The target is a TetR/AcrR family transcriptional regulator from Enterobacterales.

Target sequence: MEVNLVRKTKEEASITKERIIKAAEECFCEHGVYLSSFDMVAKKAKCTRGAIYWHFRDKNELLYHVTQSFRWPLMAELKGLSSGDEHIFNALVSMFRRCINDLSTESQVQHYLKLMIYRCDEAETYKPLQLSLSKFMCDFEKLVKDAMCLSISKGEIDGEDKSVIITNILLYSFYGAVRKFFITGKSQKPLTEFIEILDHILGEFVINNKNYVLDESSD

Starting nanobody, numbered sequentially along the chain: QVQLVESGGRLVQTGGSLRLSCAASGDTFNTYNMGWFRQAPGKEREFVAAIRLEEGITYYADSVAGRFTISRDNAKNTVALQMNSLKPEDTAIYYCAALKRIGPFLSEDYWGQGTQVTVSS

Here is the predicted structure of the unmutated complex.
Amino acid sequence: MEVNLVRKTKEEASITKERIIKAAEECFCEHGVYLSSFDMVAKKAKCTRGAIYWHFRDKNELLYHVTQSFRWPLMAELKGLSSGDEHIFNALVSMFRRCINDLSTESQVQHYLKLMIYRCDEAETYKPLQLSLSKFMCDFEKLVKDAMCLSISKGEIDGEDKSVIITNILLYSFYGAVRKFFITGKSQKPLTEFIEILDHILGEFVINNKNYVLDESSD
Amino acid sequence: QVQLVESGGRLVQTGGSLRLSCAASGDTFNTYNMGWFRQAPGKEREFVAAIRLEEGITYYADSVAGRFTISRDNAKNTVALQMNSLKPEDTAIYYCAALKRIGPFLSEDYWGQGTQVTVSS
């Protein structure tokens, strides 16, 4: 009882590495990496500049920790697809729908994707962002491709030659929708258009999809 | 593995001076930052002062600026904190800390067990 009160009071007054990282994430998303300073981060984290300089040598080190501090749920969900007896293609579509829902409102997903997809143009100046973006692109695209290949091997999607095309349609339309969402001041239309791409274009590759009848209209 | 041993904490009068020392031993390769933190009863551990060992750049908490001076020994494995114009609010356990570079953007921190400083009114 008294230990809990003392710990709660200490936590409310404490300076921790995690509080600084969270304050920096907010600054970078709100102001961009270039315009964010340790003074701004210190003010938001309610600590001294010295405490930040203790934990992080410079803005690049702080930025690296910001890019590593969030675990994108879509990545974990994609990794789990290799273990189920579920319909892989339907799960993949559902995962992307959930991602779009999370992106459509203020969330850590929105902050993360803004940093990784929208602010990536300045990655040449900020090595930690460049490294994180490169790893993000490589890992994410491999996981989507692996899921598509698994779906084909289970007979869910027609044609092995189409896995690369389907994967690229999904990935490039997703990247385009995310960038357009931020460029237009968070307009919902690009996200709706991506969902239409999921439903209409990707659905044409699904075997026995009742929404898409292979040559059944002649009957 | 870095081991840190503080010394010099004691009781002093308000307005007095005290010098703390911290010796680093073990695998100190790539140790680039050393400093002092303090924790008063019922308070969170707070930053006091630090020195970047290669560049010699020092930085301080606002509450101690102008009164405390951090310096390194010629052996470069020892840092000291000279505390002048001590106030009762400086009463705390003082911890030595070190940061070791373990990657381009990664550091690992090491801590001493602390030395008690008490400033009487």

All structures and effects on binding described here come from computation, not from measurement.

## Step 1: A97->Y and L99->W

Binder residues A97 and L99, in CDR3, both rest against target W54. The mutations A97->Y and L99->W replace them with large aromatics.

Computed binding goes down sharply, and the starting design remains the parent. The variant cannot be placed on the target with confidence. The new rings probably crowd the space that W54 occupies, though either could be responsible.

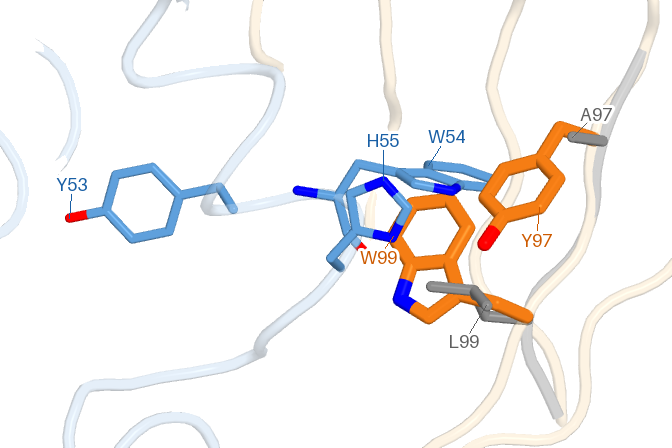
A97->Y and L99->W laid onto the parent's pose near target Y53, W54 and H55, with old side chains gray, new ones orange and target residues blue. The close-ups each come from a single predicted structure, whose polar contacts are dashed; the text counts only contacts that most of the models share.

## Step 2: M34->V and G35->L

In CDR1, M34->V and G35->L alter two binder residues that only graze target W54.

The pair is predicted to be very damaging and is dropped. No reliable pose emerges. Glycine has no side chain, so a plausible explanation is that leucine finds too little room at position 35.

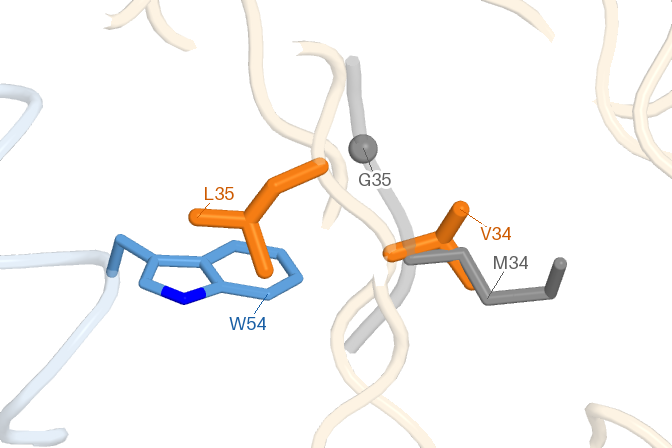
M34->V and G35->L laid onto the parent's pose beside target W54.

## Step 3: F105->Y and L106->E

Binder F105 lies against target Y64 and P128 and makes a backbone hydrogen bond to H65, which binder L106 just brushes. F105->Y adds a hydroxyl, and L106->E adds a negative charge.

The modelled interface improves, and this variant becomes the parent. Y105 keeps the old contacts and also meets target E61, while E106 sits lightly against target Y64 and H65. More polar side chains may suit this partly polar surface, but the two contributions cannot be separated.

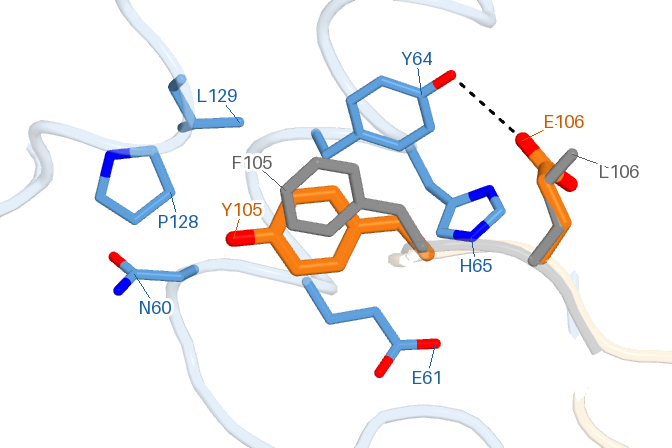
F105->Y and L106->E, with the old binder laid onto the new pose, near target E61, Y64, H65 and P128.

## Step 4: Y32->E and L99->K

Y32->E changes a CDR1 residue with no lasting target contact. L99->K changes the CDR3 leucine that leans on target W54.

Computed binding goes up, and both mutations pass into the new parent. E32 forms a salt bridge with target R57. K99 lies along target W54 and H55 and hydrogen bonds to the W54 backbone. Elsewhere, binder Y105 gains contact with target N60, and binder Q113 leaves target E2. Charge pairing probably helps at position 32, while lysine offers both a hydrocarbon stem for packing and an amine for hydrogen bonding.

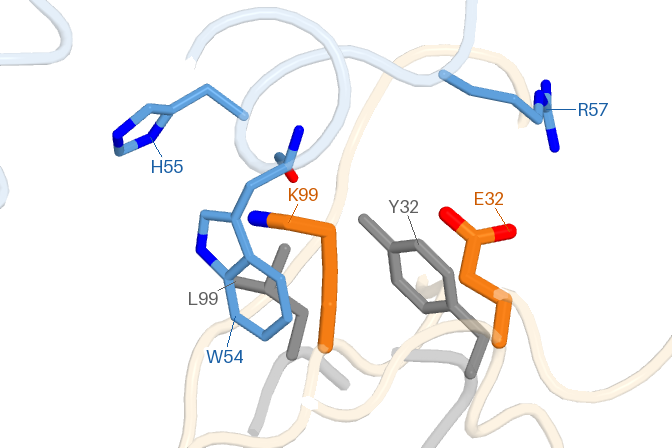
Y32->E and L99->K with target W54, H55 and R57.

## Step 5: Y59->H and Y105->I

Two binder tyrosines are replaced by Y59->H and Y105->I. Y59, in CDR2, covers target G50 and Y53, and Y105 touches target N60, Y64 and P128.

Predicted binding is reduced, so the parent stays. H59 keeps only Y53, and I105 loses N60. Binder K99 also gives up its hydrogen bond and its contact with target H55. The smaller side chains seem to cover these surfaces less fully.

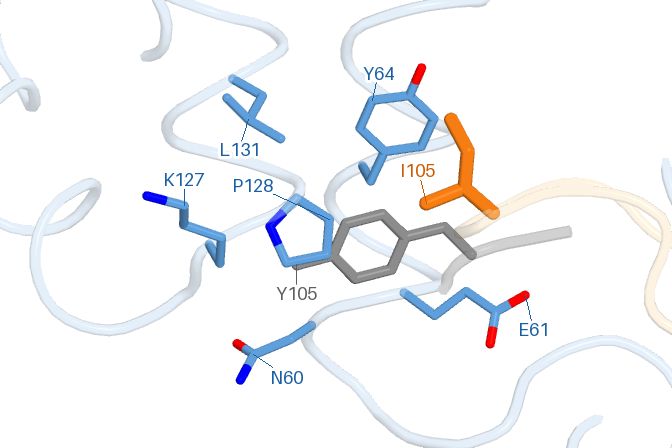
Y105->I among target N60, E61, Y64 and P128.

## Step 6: R101->N and Y105->F

R101->N neutralizes the CDR3 arginine that pairs with target E61. Y105->F takes the hydroxyl off the ring beside target N60, Y64 and P128.

The modelled interaction gets weaker, and neither mutation is kept. N101 has no steady partner, and F105 touches target E61 in place of N60. A new hydrogen bond from binder N33 to the target W54 backbone does not compensate. The lost salt bridge is a likely cause, although the hydroxyl may matter too.

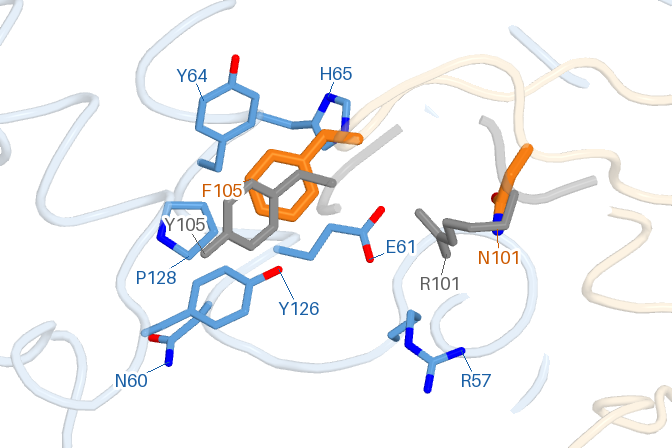
R101->N and Y105->F near target R57, N60, E61, Y64 and P128.

## Step 7: M34->G and A98->F

Binder M34 and A98 make only glancing contact with target W54. M34->G removes one side chain, and A98->F enlarges the other.

Predicted binding is essentially unchanged, and the parent is retained. Both new residues remain marginal to W54, perhaps because these positions face away from the interface. This tolerance at position 34 casts more suspicion on G35->L in step 2.

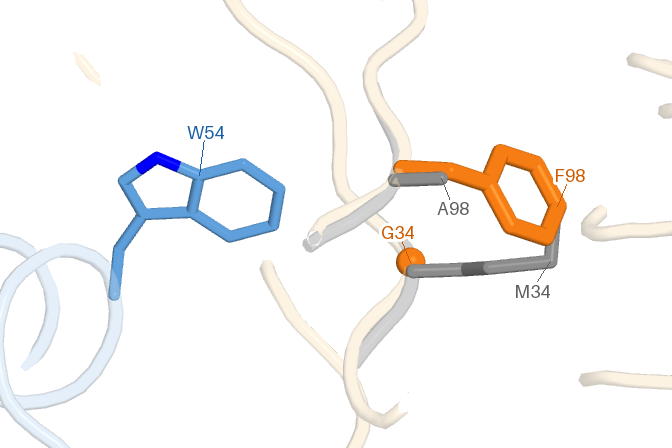
M34->G and A98->F beside target W54.

## Step 8: R101->H and S107->D

R101->H replaces the binder's salt bridge partner for target E61. S107->D puts an acid where serine lies at the fringe of target H55 and E61.

The modelled interface deteriorates, and the variant is set aside. H101 makes no stable contact, D107 sits near the like charge of E61, and binder K99 loses its hold on target H55 and the W54 backbone. Trading attraction for repulsion around E61 would account for the result.

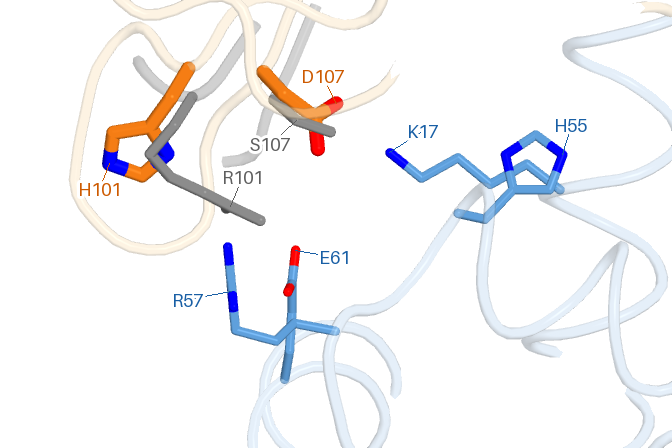
R101->H and S107->D with target K17, H55, R57 and E61.

## Step 9: G35->D and Y105->F

G35->D adds a charged side chain at the edge of target W54. It comes with Y105->F, at the ring that contacts target N60, Y64 and P128.

Computed binding goes down steeply, leaving the parent in place. There is no trustworthy pose to inspect. F105 allows a defined complex in earlier designs, so D35 is the likelier culprit. With both leucine and aspartate accompanying a lost pose, position 35 appears short of space.

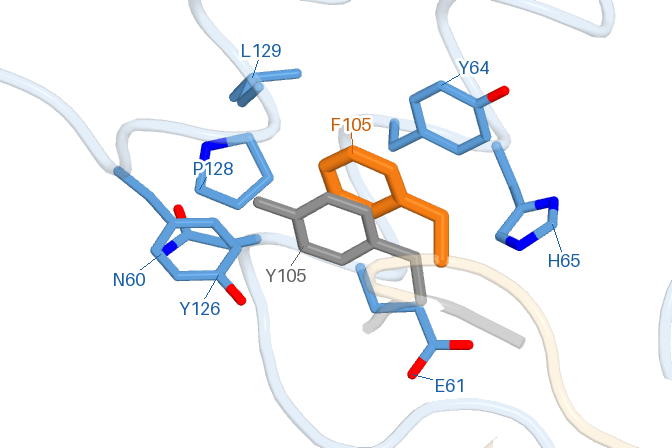
Y105->F near target N60, Y64, H65 and P128.

## Step 10: R52->Y and K99->L

Binder R52, in CDR2, lies against target R57 and hydrogen bonds to its backbone, while binder K99 engages target W54 and H55. The mutations are R52->Y and the reversion K99->L.

Together they are predicted to be damaging and are not adopted. Y52 still touches R57, but bonds to the target Y53 backbone instead. L99 retains only its packing with W54, and binder Q39 loses a hydrogen bond to target E12. Leucine's inability to make a side-chain hydrogen bond may explain part of the cost.

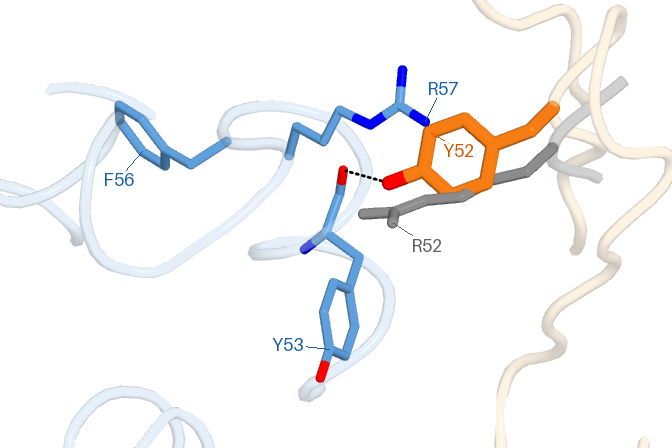
R52->Y with target Y53, F56 and R57.

## Step 11: E32->W and D109->M

E32->W and D109->M exchange two binder acids for hydrophobic residues. E32 pairs with target R57, whereas D109 hardly reaches target W54.

The modelled interaction weakens, and the parent stands. W32 settles against target F56 and R57, and M109 against W54. Binder N33 gains a hydrogen bond to the target Y53 backbone, and that of K99 shifts from target W54 to H55. However, the R57 salt bridge disappears, as do the links from binder Q39 and E44 to target E12 and R19. Extra packing apparently does not repay these polar losses.

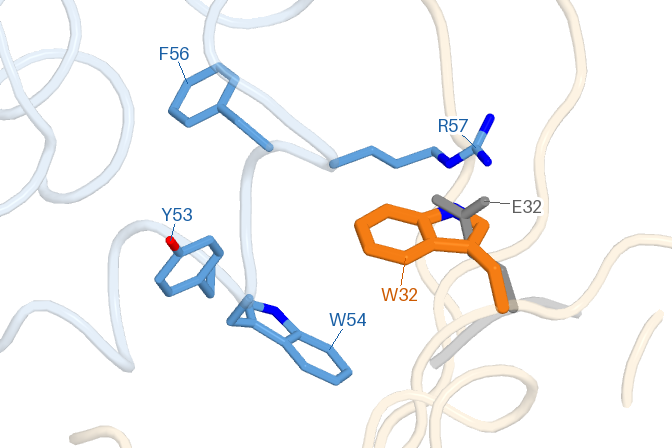
E32->W beside target Y53, W54, F56 and R57.

## Step 12: R52->K and Y105->L

R52->K preserves the charge of the residue bonded to the target R57 backbone. Y105->L removes the ring that meets target N60, Y64 and P128.

Predicted binding is reduced, and both mutations are discarded. K52 only skims R57, suggesting that charge alone cannot replace arginine's reach and hydrogen bonding. L105 loses N60 but adds target Y126 and L129, and binder P104 now touches target P128. Broader nonpolar contact again seems insufficient.

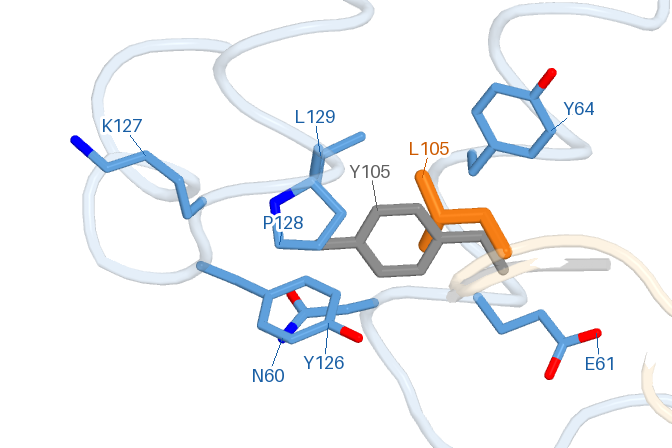
Y105->L among target N60, Y64, Y126, P128 and L129.

## Step 13: P104->E and E106->D

In the parent, binder P104 has no regular partner, and E106 hydrogen bonds to target Y64. P104->E introduces an acid, while E106->D shortens one.

The pair is predicted to be tolerated, with no clear gain, so the parent is kept. E104 forms a salt bridge with target K127 and a backbone hydrogen bond to target R57. D106 loses the bond to Y64. The gains and the loss may roughly cancel.

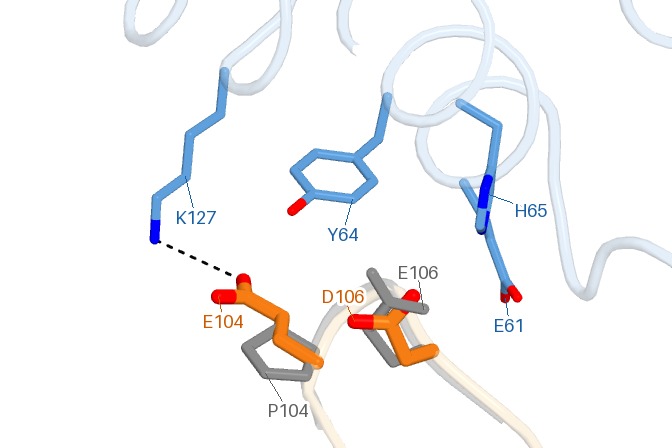
P104->E and E106->D with target E61, Y64, H65 and K127.

## Step 14: N33->W and R101->M

N33->W enlarges a CDR1 residue that flanks target W54, and R101->M removes the charge facing target E61.

The modelled interface deteriorates severely, and the variant is rejected. W33 touches target W54 and R57, but M101 scarcely reaches E61. Binder R52 loses its hydrogen bond to R57, and binder E44 its salt bridge with target R19. The bulky indole may disturb its neighbours, compounding the lost charge pair at position 101.

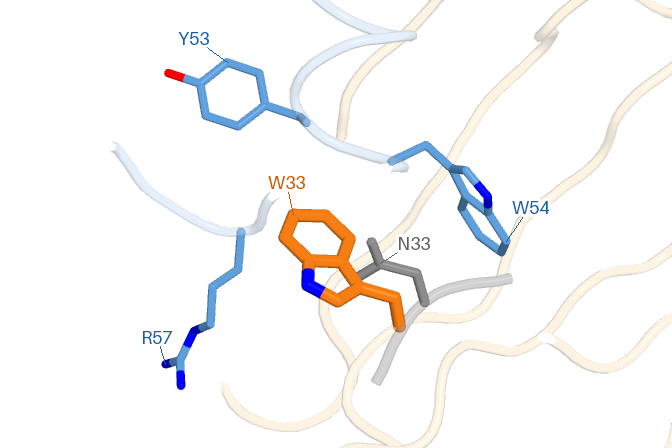
N33->W near target Y53, W54 and R57.

## Step 15: E32->P and Y105->L

E32->P replaces the acid paired with target R57, and Y105->L replaces the tyrosine against target N60, Y64 and P128.

The modelled interaction gets much weaker, so the parent carries on. P32 has no steady contact, L105 trades N60 for target E61 and Y126, and binder W111 leaves target A13. The drop exceeds that in step 12, which shares L105. This points toward the missing salt bridge or proline's constraint on CDR1.

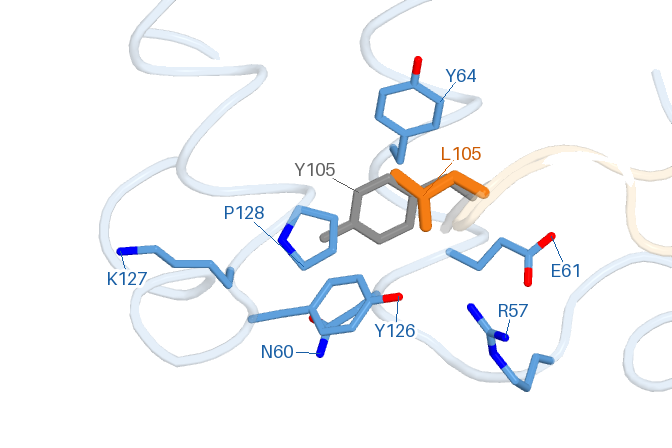
Y105->L with target N60, E61, Y64, Y126 and P128.

## Step 16: R52->S and Y105->L

Here Y105->L, at the same target patch around Y64, is combined with R52->S, which shortens the side chain lying along target R57.

Predicted binding is greatly reduced, and neither change survives. S52 is out of contact, and binder E32 also loses its salt bridge to R57. L105 and P104 pack as in step 12, but the backbone hydrogen bond to target H65 is gone. Serine fares worse than lysine in the same background, suggesting that a long side chain at 52 helps organize the contacts around R57.

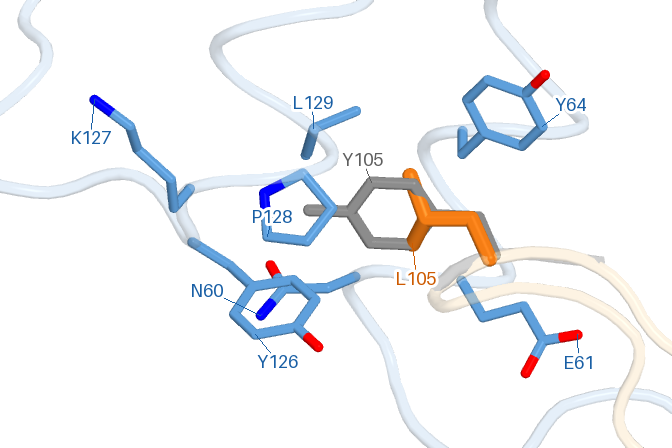
Y105->L beside target Y64, Y126, P128 and L129.

## Step 17: E32->Q and S107->K

E32->Q keeps the shape of the residue paired with target R57 but removes its charge. S107->K puts a positive charge where serine faintly touches target H55 and E61.

The combination is predicted to be strongly damaging and is not kept. Q32 only brushes R57. K107 forms a salt bridge with E61, but binder R101 loses its own, and binder K99 lets go of target H55 and the W54 backbone. The new lysine seems to compete for a partner already in use.

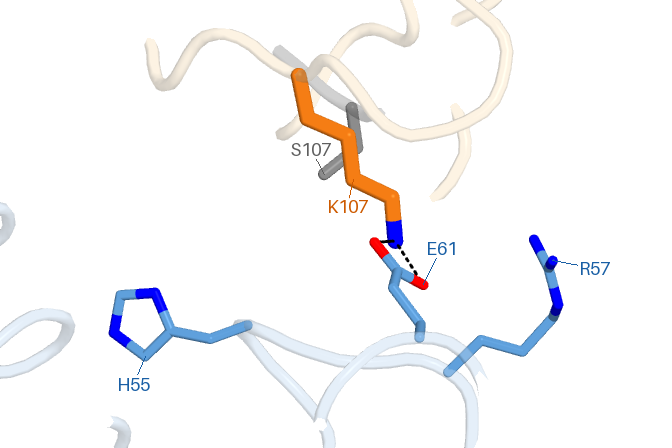
S107->K with target H55, R57 and E61.

## What the predictions favor

The best design is the parent made in step 4, carrying Y32->E, L99->K, F105->Y and L106->E. Its predicted binding is much improved over the start, and its interface is modelled with moderate confidence.

Final sequence: QVQLVESGGRLVQTGGSLRLSCAASGDTFNTENMGWFRQAPGKEREFVAAIRLEEGITYYADSVAGRFTISRDNAKNTVALQMNSLKPEDTAIYYCAAKKRIGPYESEDYWGQGTQVTVSS

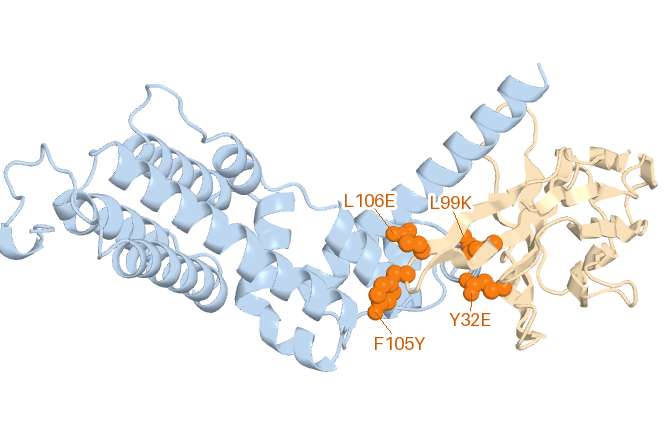
The final complex, with the target pale blue, the binder pale orange and side chains that differ from the start as orange spheres.

The predictions favor a close fit around target W54, supplied by binder N33, F37, F47, A50, A97 and K99. Lysine at 99 adds a hydrogen bond to the target backbone, and position 35 appears best left as glycine.

Around this core, they favor an acid at binder 32 and arginine at 52 for target R57, and arginine at binder 101 for target E61. Tyrosine at binder 59 covers target G50 and Y53, while tyrosine at 105 covers target N60, Y64 and P128, with binder E106 bonding to Y64. Framework residues Q39, E44, R45 and W111 extend the interface to target E12, R19, T9 and A13, respectively.

Because the mutations come in pairs, these preferences remain inferences. The predictions argue against crowding target W54, placing an acid at binder 107 near target E61, and giving up established salt bridges or hydrogen bonds for more hydrophobic contact.